The target was 7,8-dihydroneopterin aldolase from Actinomycetota.

Target sequence: MTDTVSIRDLRVSTVIGVYDWEREIEQALIFSVDMSADVAKAAARDDITDTLDYSAVAQAIKTVVIEGRFQLIETAAERVAERLIADYGVDWVRVEVVKPIPSEGYTAAIAIERPVRRAKLV

Starting antibody Fv, with each chain numbered sequentially: VH: QVQLLESGGKLVKPGGSLRLSCAASGFTFSHFVMIWIRQAPGKGLEWISYIARLGLLPIYADSLMGRFTISRDNAKNSLYLQMNSLRTEDTAVYYCARLRLMPGFRVSPDDLETHWGQGTLVTVSS VL: DIVMTQSPLSLPVTPGEPASISCRSSQSLLDLDGNNKLEWYLQKPGQSPQLLIYLVSNRASGVPDRFSGSGSGTDFTLKISRVEAEDAGVYYCMQNYSAPITFGGGTKVEIK

Computed backbone of the complex, before any changes:
């Protein structure tokens, strides 16, 4: 099974949503990401050069989301996953996005895994 | 110092199979995405496949549709391309390449460069 | 898929004169690090492609100063300040922004 490096509860202030008023304000999105890694290799020498720099990854997620100004949290999740795979060369990623919607009294959330691996589940 | 050496190219009949290898040295192989590129005689460059660092995420050009399988063995510093159901259109020089190092690793100027092997010729002919 | 369009297709050049090759991408190549993932290659007759320029403007090891790259977004240019006989061959641009990785159609530079 694949070891992971994770970022939990990353808050990003960005434009998100489909409504006209949402396009004119920034709202919080909360990202949690798991990425495939070789933890044993990094631990063998206790060397930062052998592991993912999760500080750099966190900044990259913020950049994708802020610059994207997405309408849907589904789109934000897909683009984050796509860029993490393409730019960091990881084999697998899970992205969770939470959008608080205080005006409606609920929280919208989605989680995706990329690539999709349904065949190996049975 | 970075070296990529392809091998296994030869003459094969249509419908046959062939496995190409790429031996890597002079860098930390498991830090890099690896790709295969081919060039048919007199034609331009065509990307074939991509494999992520741990060998668990292969990606292929649509034109290959399941006939080729990329793999890597990070313990042996080796990249492979299994080619099945070969067609005359698959005749080409096949190159392996190392894409530049991703952010989050200590880098040198050489780590930022894409490096190619010398290529190995596959000929598919009756 | 990101389409890479090169121009011109063929470029005859007198030795000692400058040359310029254009490459356009169908979408932005800007990555998470703020870098445009565009590379330039030269394939001399009978040889494998060799890297000239990475990340738009950085010369690869051993590449002479007469080669320079510029551009951003979707428009990129390779310039050769003084073409030499050894510069003949086919030049390709390549995007390394997303799979499928794609190449320009090539520009054949001919001396004389």
């Amino acid at each position: 099974m694949t070891d992971t490096v994770s970022i939990r509860d990353l808050r990003v202030s960005t434009v998100i949503g489909v409504y006209d008023w949402e396009r004119e304000i920034e709202q919080a999105l909360i990202f949690s990401v798991d990425m495939s890694a070789d933890v044993a290799k990094a631990a063998a020498r206790d060397d930062i050069t052998d592991t993912l720099d999760y500080s750099a990854v966190a900044q990259a997620i913020k950049t994708v989301v802020i610059e994207g100004r997405f309408q849907l949290i589904e789109t934000a999740a897909e683009r984050v996953a796509e860029r993490l795979i393409a730019d960091y060369g990881v084999d697998w990623v899970r992205v969770e996005v939470v959008k608080p919607i205080p005006s409606e009294g609920y929280t919208a959330a989605i989680a995706i895994e990329r690539p999709v691996r349904r065949a190996k589940l049975v | 110092q970075v070296q990529l050496l392809e091998s296994g190219g030869k003459l094969v009949k249509p419908g046959g199979s062939l496995r190409l290898s790429c031996a890597a040295s002079g860098f930390t192989f498991s830090h890099f995405v690896m790709i295969w590129i081919r060039q048919a005689p007199g034609k331009g460059l065509e990307w074939i496949s991509y494999i992520a660092r741990l060998g668990l995420l292969p990606i292929y050009a649509d034109s290959l549709m399941g006939r080729f399988t990329i793999s890597r063995d990070n313990a042996k510093n080796s990249l492979y391309l299994q080619m099945n159901s070969l067609r005359t259109e698959d005749t080409a020089v096949y190159y392996c390449a190392r894409l530049r190092l991703m952010p989050g690793f200590r880098v040198s100027p050489d780590d930022l460069e894409t490096h190619w092997g010398q290529g190995t010729l596959v000929t598919v002919s009756s | 898929d990101i389409v890479m369009t090169q121009s011109p297709l063929s470029l005859p050049v007198t030795p000692g004169e400058p040359a310029s090759i254009s490459c356009r991408s169908s979408q932005s190549l800007l990555d998470l690090d703020g870098n445009n993932k565009l590379e330039w290659y030269l394939q001399k007759p009978g040889q494998s492609p060799q890297l000239l320029i990475y990340l738009v403007s950085n010369r690869a090891s051993g590449v002479p100063d007469r080669f320079s790259g510029s551009g951003s977004g979707t428009d990129f240019t390779l310039k050769i300040s003084r073409v030499e006989a050894e510069d003949a061959g086919v030049y390709y641009c390549m995007q390394n922004y997303s799979a499928p990785i794609t190449f320009g159609g090539g520009t054949k530079v001919e001396i004389k």

All structures and binding changes described here were computed, not measured.

The first mutant carried heavy-chain Phe105Tyr in CDR-H3, where the phenylalanine grazed target Thr49, Asp50 and Thr51. In the prediction, it looked like a large step backward. No reliable pose emerged, and such faint contacts did not explain why an added hydroxyl should cost so much.

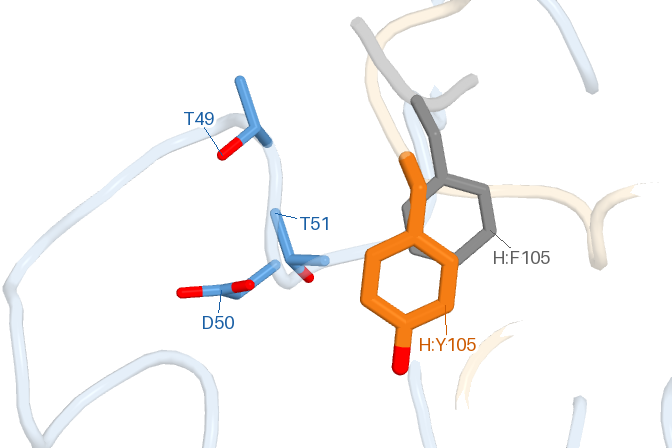
Heavy-chain Phe105Tyr is overlaid on the parent pose near target Thr49, Asp50 and Thr51, with the old side chain gray, the new one orange and target residues blue. Dashes in these pictures mark polar contacts in a single prediction; the text goes by what most predictions agree on, which may be fewer bonds.

Heavy-chain Gly55Glu replaced a CDR-H2 glycine whose backbone hydrogen-bonded to target Asp91. The forecast was much weaker binding. The mutant could not be placed with confidence, probably because glutamate brought a negative charge near the aspartate and restricted the loop's backbone.

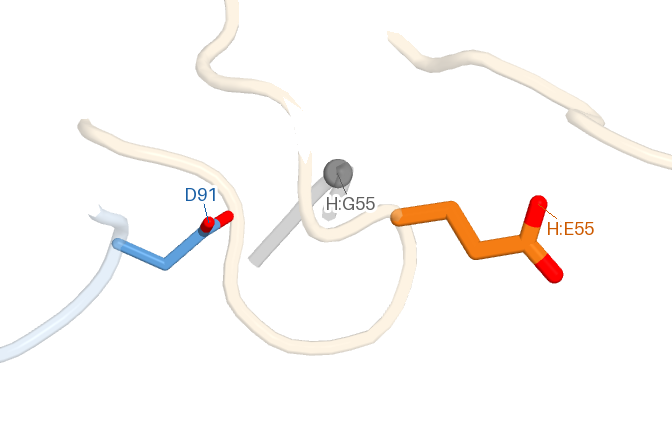
Heavy-chain Gly55Glu is overlaid on the parent pose beside target Asp91.

Heavy-chain Leu54Trp and Pro103Leu were tested together. Leu54 lay against target Ser36, Ala37 and Asp91, with a backbone hydrogen bond to the last, while Pro103 in CDR-H3 brushed target Tyr88. The pair fell far below the parent sequence in predicted binding. No convincing complex formed. Tryptophan may have crowded its site, or losing proline may have loosened CDR-H3.

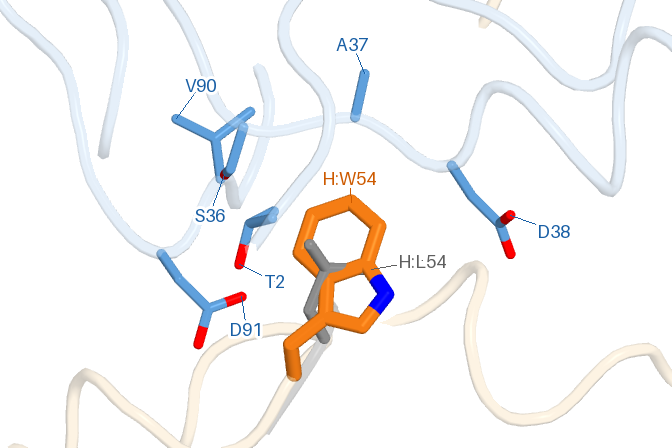
Heavy-chain Leu54Trp is shown with target Ser36, Ala37 and Asp91 among its neighbors.

Heavy-chain Thr28Ser was paired with light-chain Leu32Gly. Thr28 in CDR-H1 just reached target Lys41, and Leu32 in CDR-L1 rested on target Val64. With both mutations, the parent sequence was expected to be outperformed. Ser28 made no lasting contact, and Gly32 lightly touched target Thr63 and Arg83. Removing the leucine may have let CDR-L1 settle closer, although neither mutation was tested alone. Both entered the parent sequence.

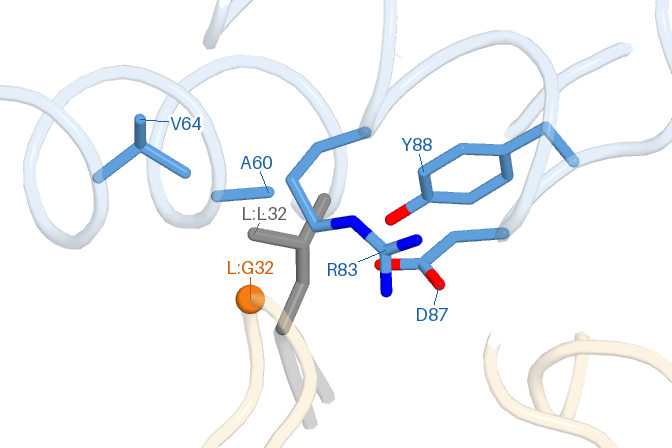
Light-chain Leu32Gly is shown near target Val64, Arg83 and Asp87.

Heavy-chain Ala52Pro and Leu56Ala altered two CDR-H2 residues that packed against target Asp91, with Leu56 also bonding to it through the backbone. This mutant looked like a major setback in the model. Its pose was unresolved. Proline could have distorted the loop, and alanine offered less packing surface, but the two effects could not be separated.

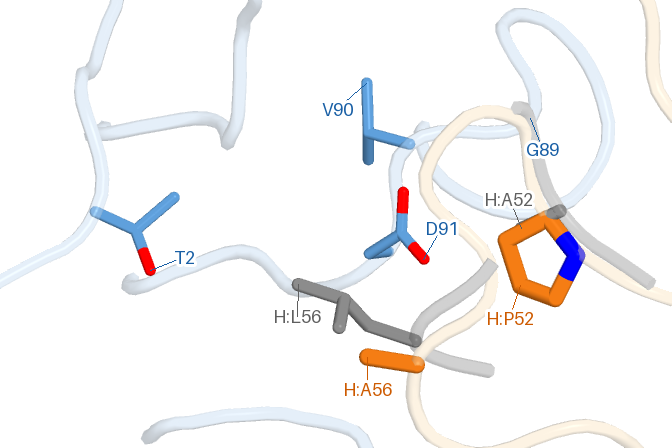
Heavy-chain Ala52Pro and Leu56Ala are shown near target Gly89, Val90 and Asp91.

Heavy-chain Leu57Trp came with light-chain Asp33Val. Leu57 lay against target Asp91 and Pro115 and made a backbone hydrogen bond to Asp91, whereas Asp33 in CDR-L1 had no stable target contact. In short, binding was predicted to be far worse. No dependable pose was found. The bulky indole may have displaced CDR-H2, though valine could also have changed the shape of CDR-L1.

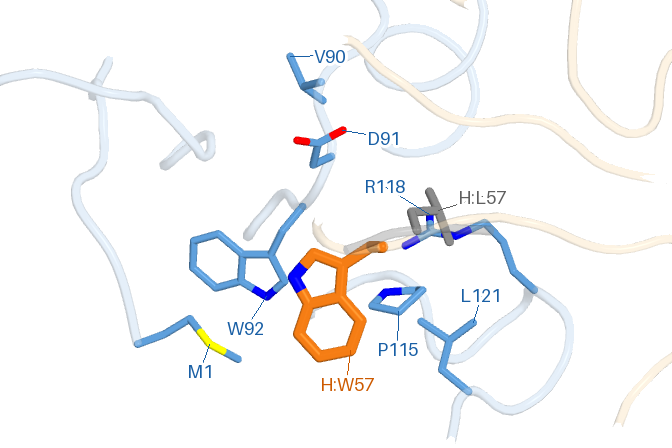
Heavy-chain Leu57Trp is shown among target residues including Asp91, Trp92 and Pro115.

Heavy-chain Ser30Trp replaced a CDR-H1 serine that hydrogen-bonded to target Lys41. This mutant stood above the parent sequence in predicted binding. The tryptophan packed against target Lys41, Ala42 and Asp50. Its broad ring, well suited to lying along a lysine's carbon chain and an alanine's methyl group, apparently offered more than the exposed hydrogen bond had. The mutation was carried forward.

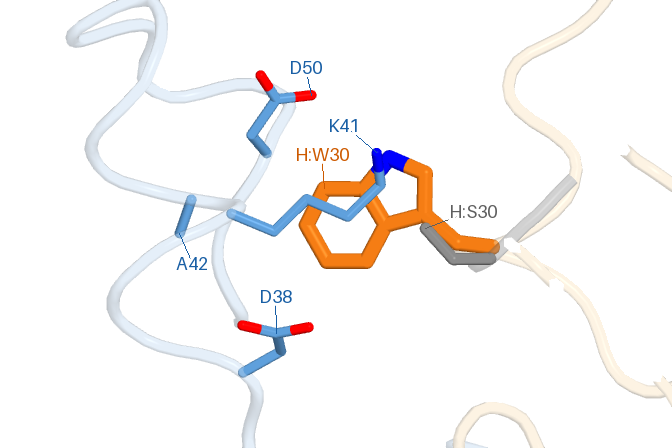
Heavy-chain Ser30Trp is shown with target Asp38, Lys41, Ala42 and Asp50.

Heavy-chain Arg106Ser shortened a CDR-H3 side chain that leaned on target Thr49. Here the parent sequence was expected to remain the better binder. Serine made no persistent contact, and the pose shifted. Heavy-chain Trp30, Arg53 and Leu56 gained packing on target Thr51, Tyr88 and Thr2, respectively, but heavy-chain His31 lost its hydrogen bond and packing with target Asp50, and heavy-chain Met102 left Tyr88. The arginine's reach probably helped hold the antibody's orientation.

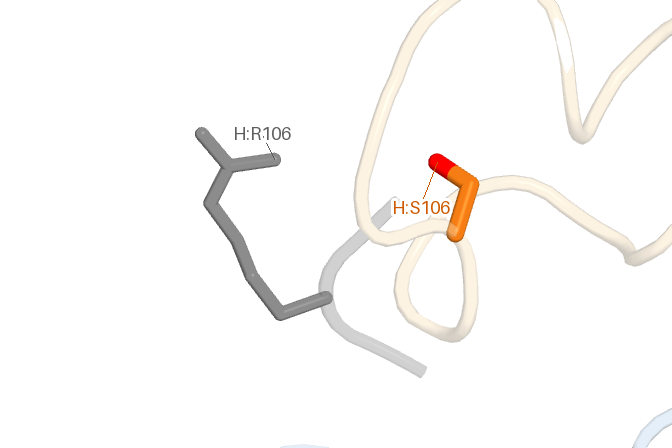
Heavy-chain Arg106Ser is shown with the parent binder overlaid on the new pose and no target residue near enough to draw.

Heavy-chain Val33Leu enlarged a CDR-H1 residue that sat against target Gly89. By the computation, it looked like a step backward. Despite its extra carbon, leucine only skimmed Gly89. The compact, beta-branched valine seemed a closer fit to the backbone that a glycine leaves exposed.

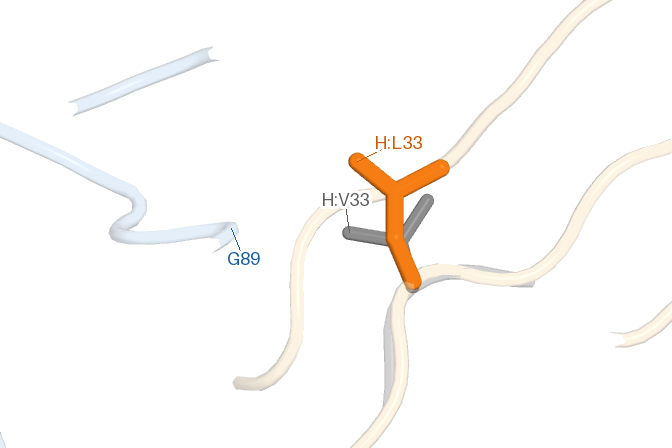
Heavy-chain Val33Leu is shown beside target Gly89.

Heavy-chain Tyr50Phe and Leu56Ile both fell in CDR-H2. Tyr50 had marginal contact with target Ile85, Ala86 and Gly89, and Leu56 packed on and backbone-bonded to target Asp91. The predicted result was much poorer binding. Phe50 packed on Ile85, Ile56 preserved the leucine's contacts, and heavy-chain Ile59 reached target Pro115. However, heavy-chain Leu57 lost both its hydrogen bond and its packing with Asp91. Isoleucine's branching may have nudged this neighbor away, though a contribution from Phe50 could not be excluded.

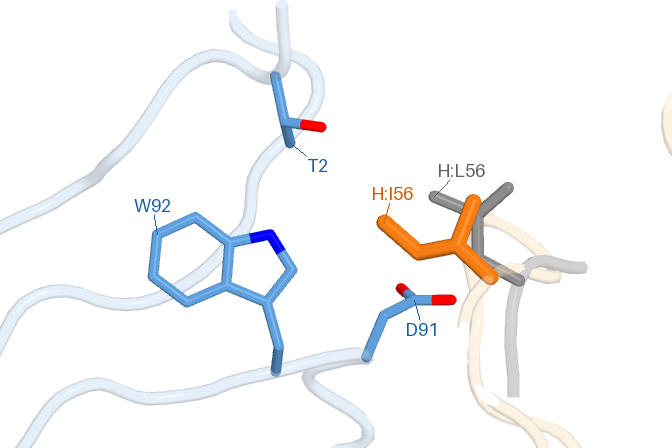
Heavy-chain Leu56Ile is shown with target Thr2, Asp91 and Trp92.

Heavy-chain Arg106Asp was combined with light-chain Gly32Ser. Arg106 rested on target Thr49, and Gly32 by now formed a backbone hydrogen bond to target Asp87. In the model, the pair badly underperformed the parent sequence. No credible pose remained. Aspartate, like serine before it at position 106, lacked arginine's reach, and it added negative charge near target Asp50 and Asp53. A side chain at light-chain position 32 may also have hindered the approach to Asp87.

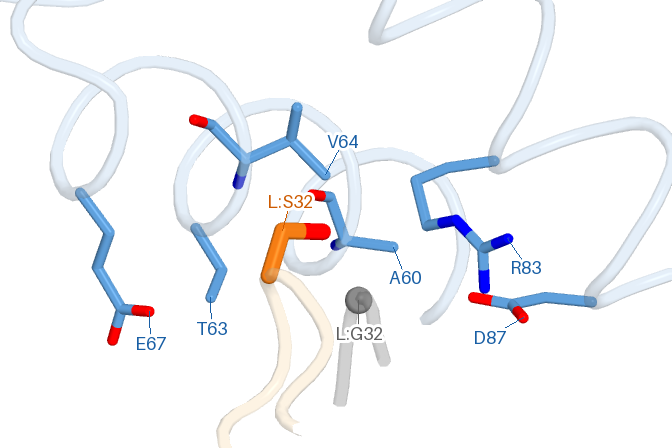
Light-chain Gly32Ser is overlaid on the parent pose near target Thr63, Val64, Arg83 and Asp87.

Heavy-chain Tyr50Trp was introduced with light-chain Lys37Asn. Tyr50 brushed target Ile85, Ala86 and Gly89. Lys37 in CDR-L1 formed a salt bridge with target Asp87 but also lay near the like charge of target Arg83. With these mutations, the parent sequence was predicted to be surpassed. Trp50 packed against Ile85 and Gly89, Asn37 had no regular target contact, and heavy-chain Arg106 gained packing on target Ile48. The larger ring may have filled a gap, and relief of repulsion may have offset the lost salt bridge. Neither mutation could be credited alone, and both joined the parent sequence.

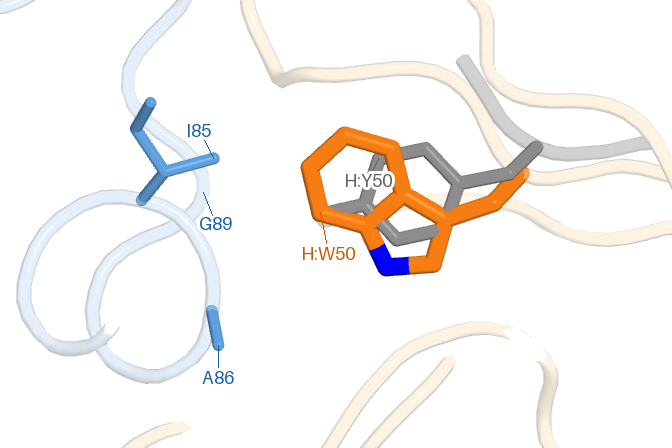
Heavy-chain Tyr50Trp is shown with target Ile85, Ala86 and Gly89.

Heavy-chain Ala52Pro and Leu57Pro put two prolines into CDR-H2. Ala52 packed on target Asp91, while Leu57 contacted target Ile85, Asp91 and Pro115 and backbone-bonded to Asp91. The mutant looked much worse in the prediction. It had no well-defined pose. Proline lacks an amide hydrogen to donate and constrains the backbone, so either mutation could have upset the loop's hold on Asp91.

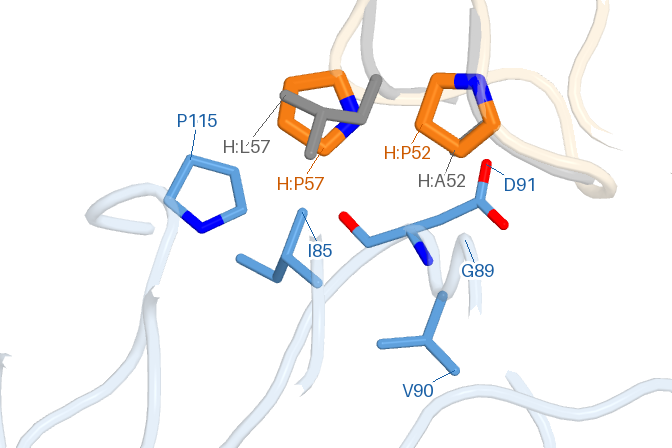
Heavy-chain Leu57Pro and Ala52Pro are overlaid on the parent pose near target Ile85, Gly89, Asp91 and Pro115.

Heavy-chain Leu56Pro changed only the leucine that packed on target Asp91 and bonded to it through the backbone. The computed verdict was a steep loss of binding. No trustworthy pose was obtained, plausibly because proline removed a hydrogen-bond donor. Together with the alanine and isoleucine double mutants, this suggested that both backbone geometry and side-chain shape mattered here.

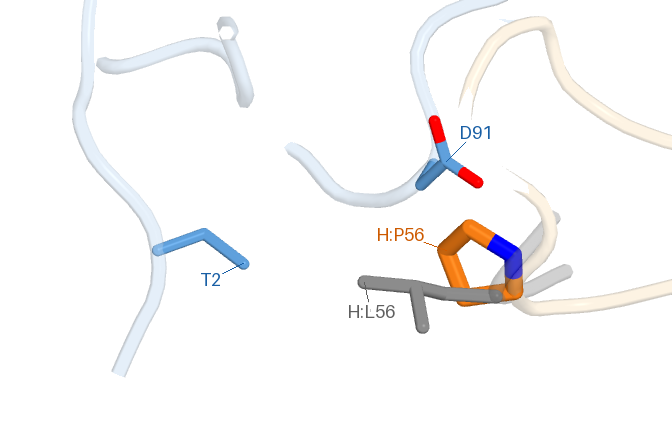
Heavy-chain Leu56Pro is overlaid on the parent pose beside target Thr2 and Asp91.

Heavy-chain Arg53Tyr and Leu54Pro changed adjacent CDR-H2 residues. Arg53 hydrogen-bonded to the backbone of target Tyr88, paired its own backbone with that of target Gly89, and packed on Gly89. Leu54 contacted target Ser36, Ala37 and Asp91, with a backbone bond to Asp91. The pair trailed the parent sequence by a wide predicted margin. The complex could not be modelled reliably. Tyrosine may have failed to reproduce arginine's bonding, and proline, like tryptophan earlier, may have fitted poorly in the leucine's site.

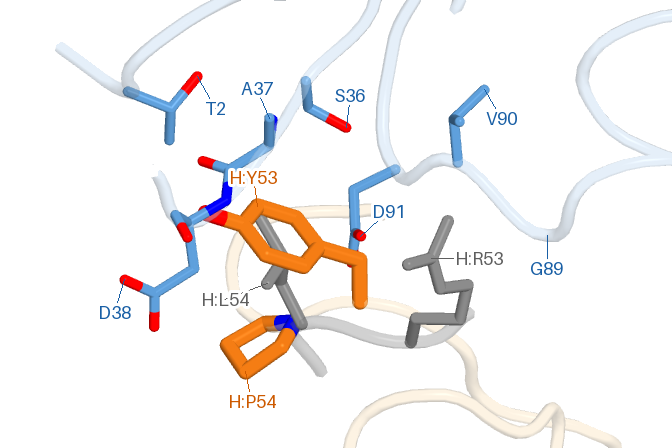
Heavy-chain Arg53Tyr and Leu54Pro are overlaid on the parent pose near target Ser36, Ala37, Gly89 and Asp91.

Heavy-chain Phe105Thr removed the aromatic ring from a residue that now only grazed target Asp53. The parent sequence was expected to stay the far stronger binder. The mutant found no settled pose, which the contacts again did not explain. Since tyrosine had fared similarly, phenylalanine may have supported the shape of CDR-H3 itself.

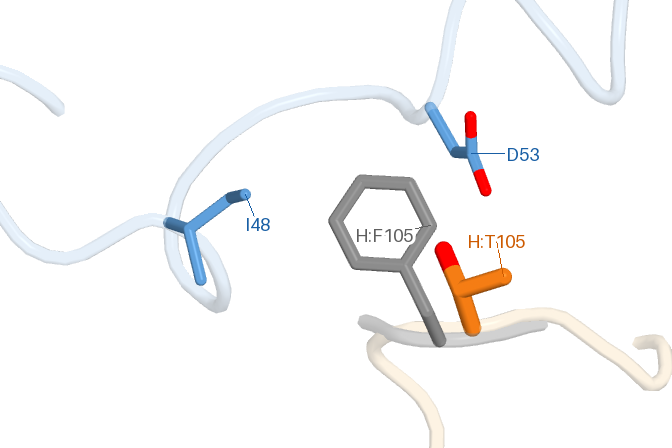
Heavy-chain Phe105Thr is overlaid on the parent pose near target Ile48 and Asp53.

Heavy-chain Trp30Leu was paired with light-chain Ser98Ile. Trp30 covered target Lys41, Ala42 and Asp50, and Ser98 in CDR-L3 lightly touched target Arg83. The prediction pointed to a large step backward. No pose could be assigned with confidence. Leucine offered neither tryptophan's broad face nor the original serine's hydrogen bond, while isoleucine may have crowded Arg83, so the cause remained uncertain.

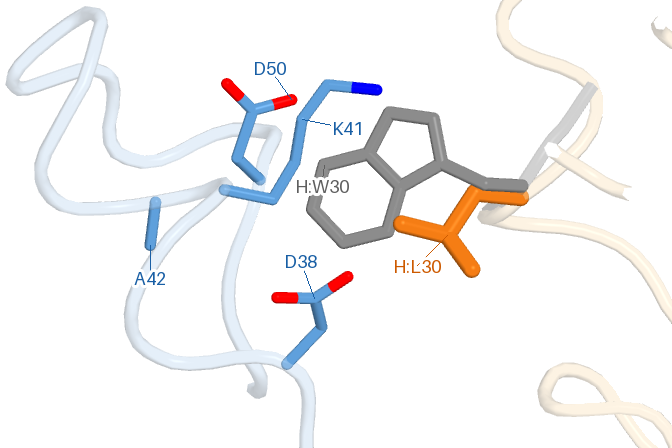
Heavy-chain Trp30Leu is shown with target Asp38, Lys41, Ala42 and Asp50.

The best design overall carried heavy-chain Thr28Ser, Ser30Trp and Tyr50Trp with light-chain Leu32Gly and Lys37Asn. It was predicted to bind far better than the starting antibody, although confidence in its interface was only moderate.

Final sequence: VH: QVQLLESGGKLVKPGGSLRLSCAASGFSFWHFVMIWIRQAPGKGLEWISWIARLGLLPIYADSLMGRFTISRDNAKNSLYLQMNSLRTEDTAVYYCARLRLMPGFRVSPDDLETHWGQGTLVTVSS VL: DIVMTQSPLSLPVTPGEPASISCRSSQSLLDGDGNNNLEWYLQKPGQSPQLLIYLVSNRASGVPDRFSGSGSGTDFTLKISRVEAEDAGVYYCMQNYSAPITFGGGTKVEIK

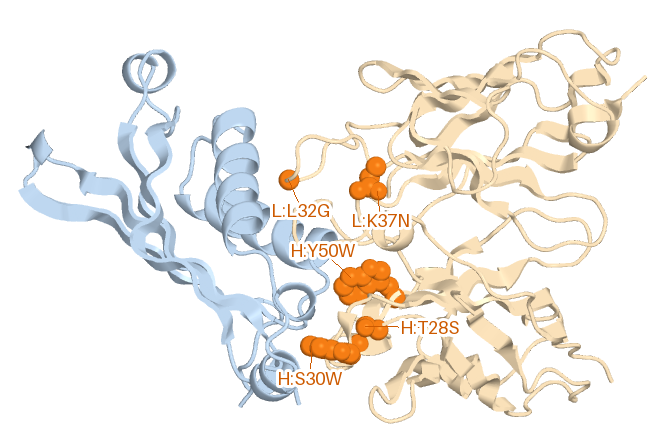
The whole final complex is shown with the target pale blue, the binder pale orange and the side chains that differ from the start as orange spheres.

For this target, the predictions favored an intact heavy-chain CDR-H2 wrapped around the target's Gly89–Asp91 loop. Heavy-chain Leu54, Gly55, Leu56 and Leu57 all bonded to Asp91 through their backbones, Ala52 packed against it, and Arg53 held the backbones of target Tyr88 and Gly89. Every mutant touching heavy-chain positions 52 to 57 was predicted to be much worse, arguing against proline, added bulk, altered branching or negative charge there.

Around this core, the predictions favored heavy-chain tryptophans at position 30, over target Lys41 and Ala42, and at position 50, against target Ile85 and Gly89. They also favored compact valine at heavy-chain 33, phenylalanine at 105, and a long, positive arginine at 106, which finally packed along target Ile48, Thr51 and Leu52 and formed a salt bridge with Asp53. Heavy-chain His31 bonded to target Thr49 and Asp50, and heavy-chain Met102 packed on target Asp87 and Tyr88. In the light chain, where Tyr97 held target Arg83, the preference was for glycine at 32, bonding through its backbone to target Asp87, and a neutral residue in place of lysine at 37. Those two choices, like heavy-chain Trp50, rested on paired mutations and were correspondingly less certain.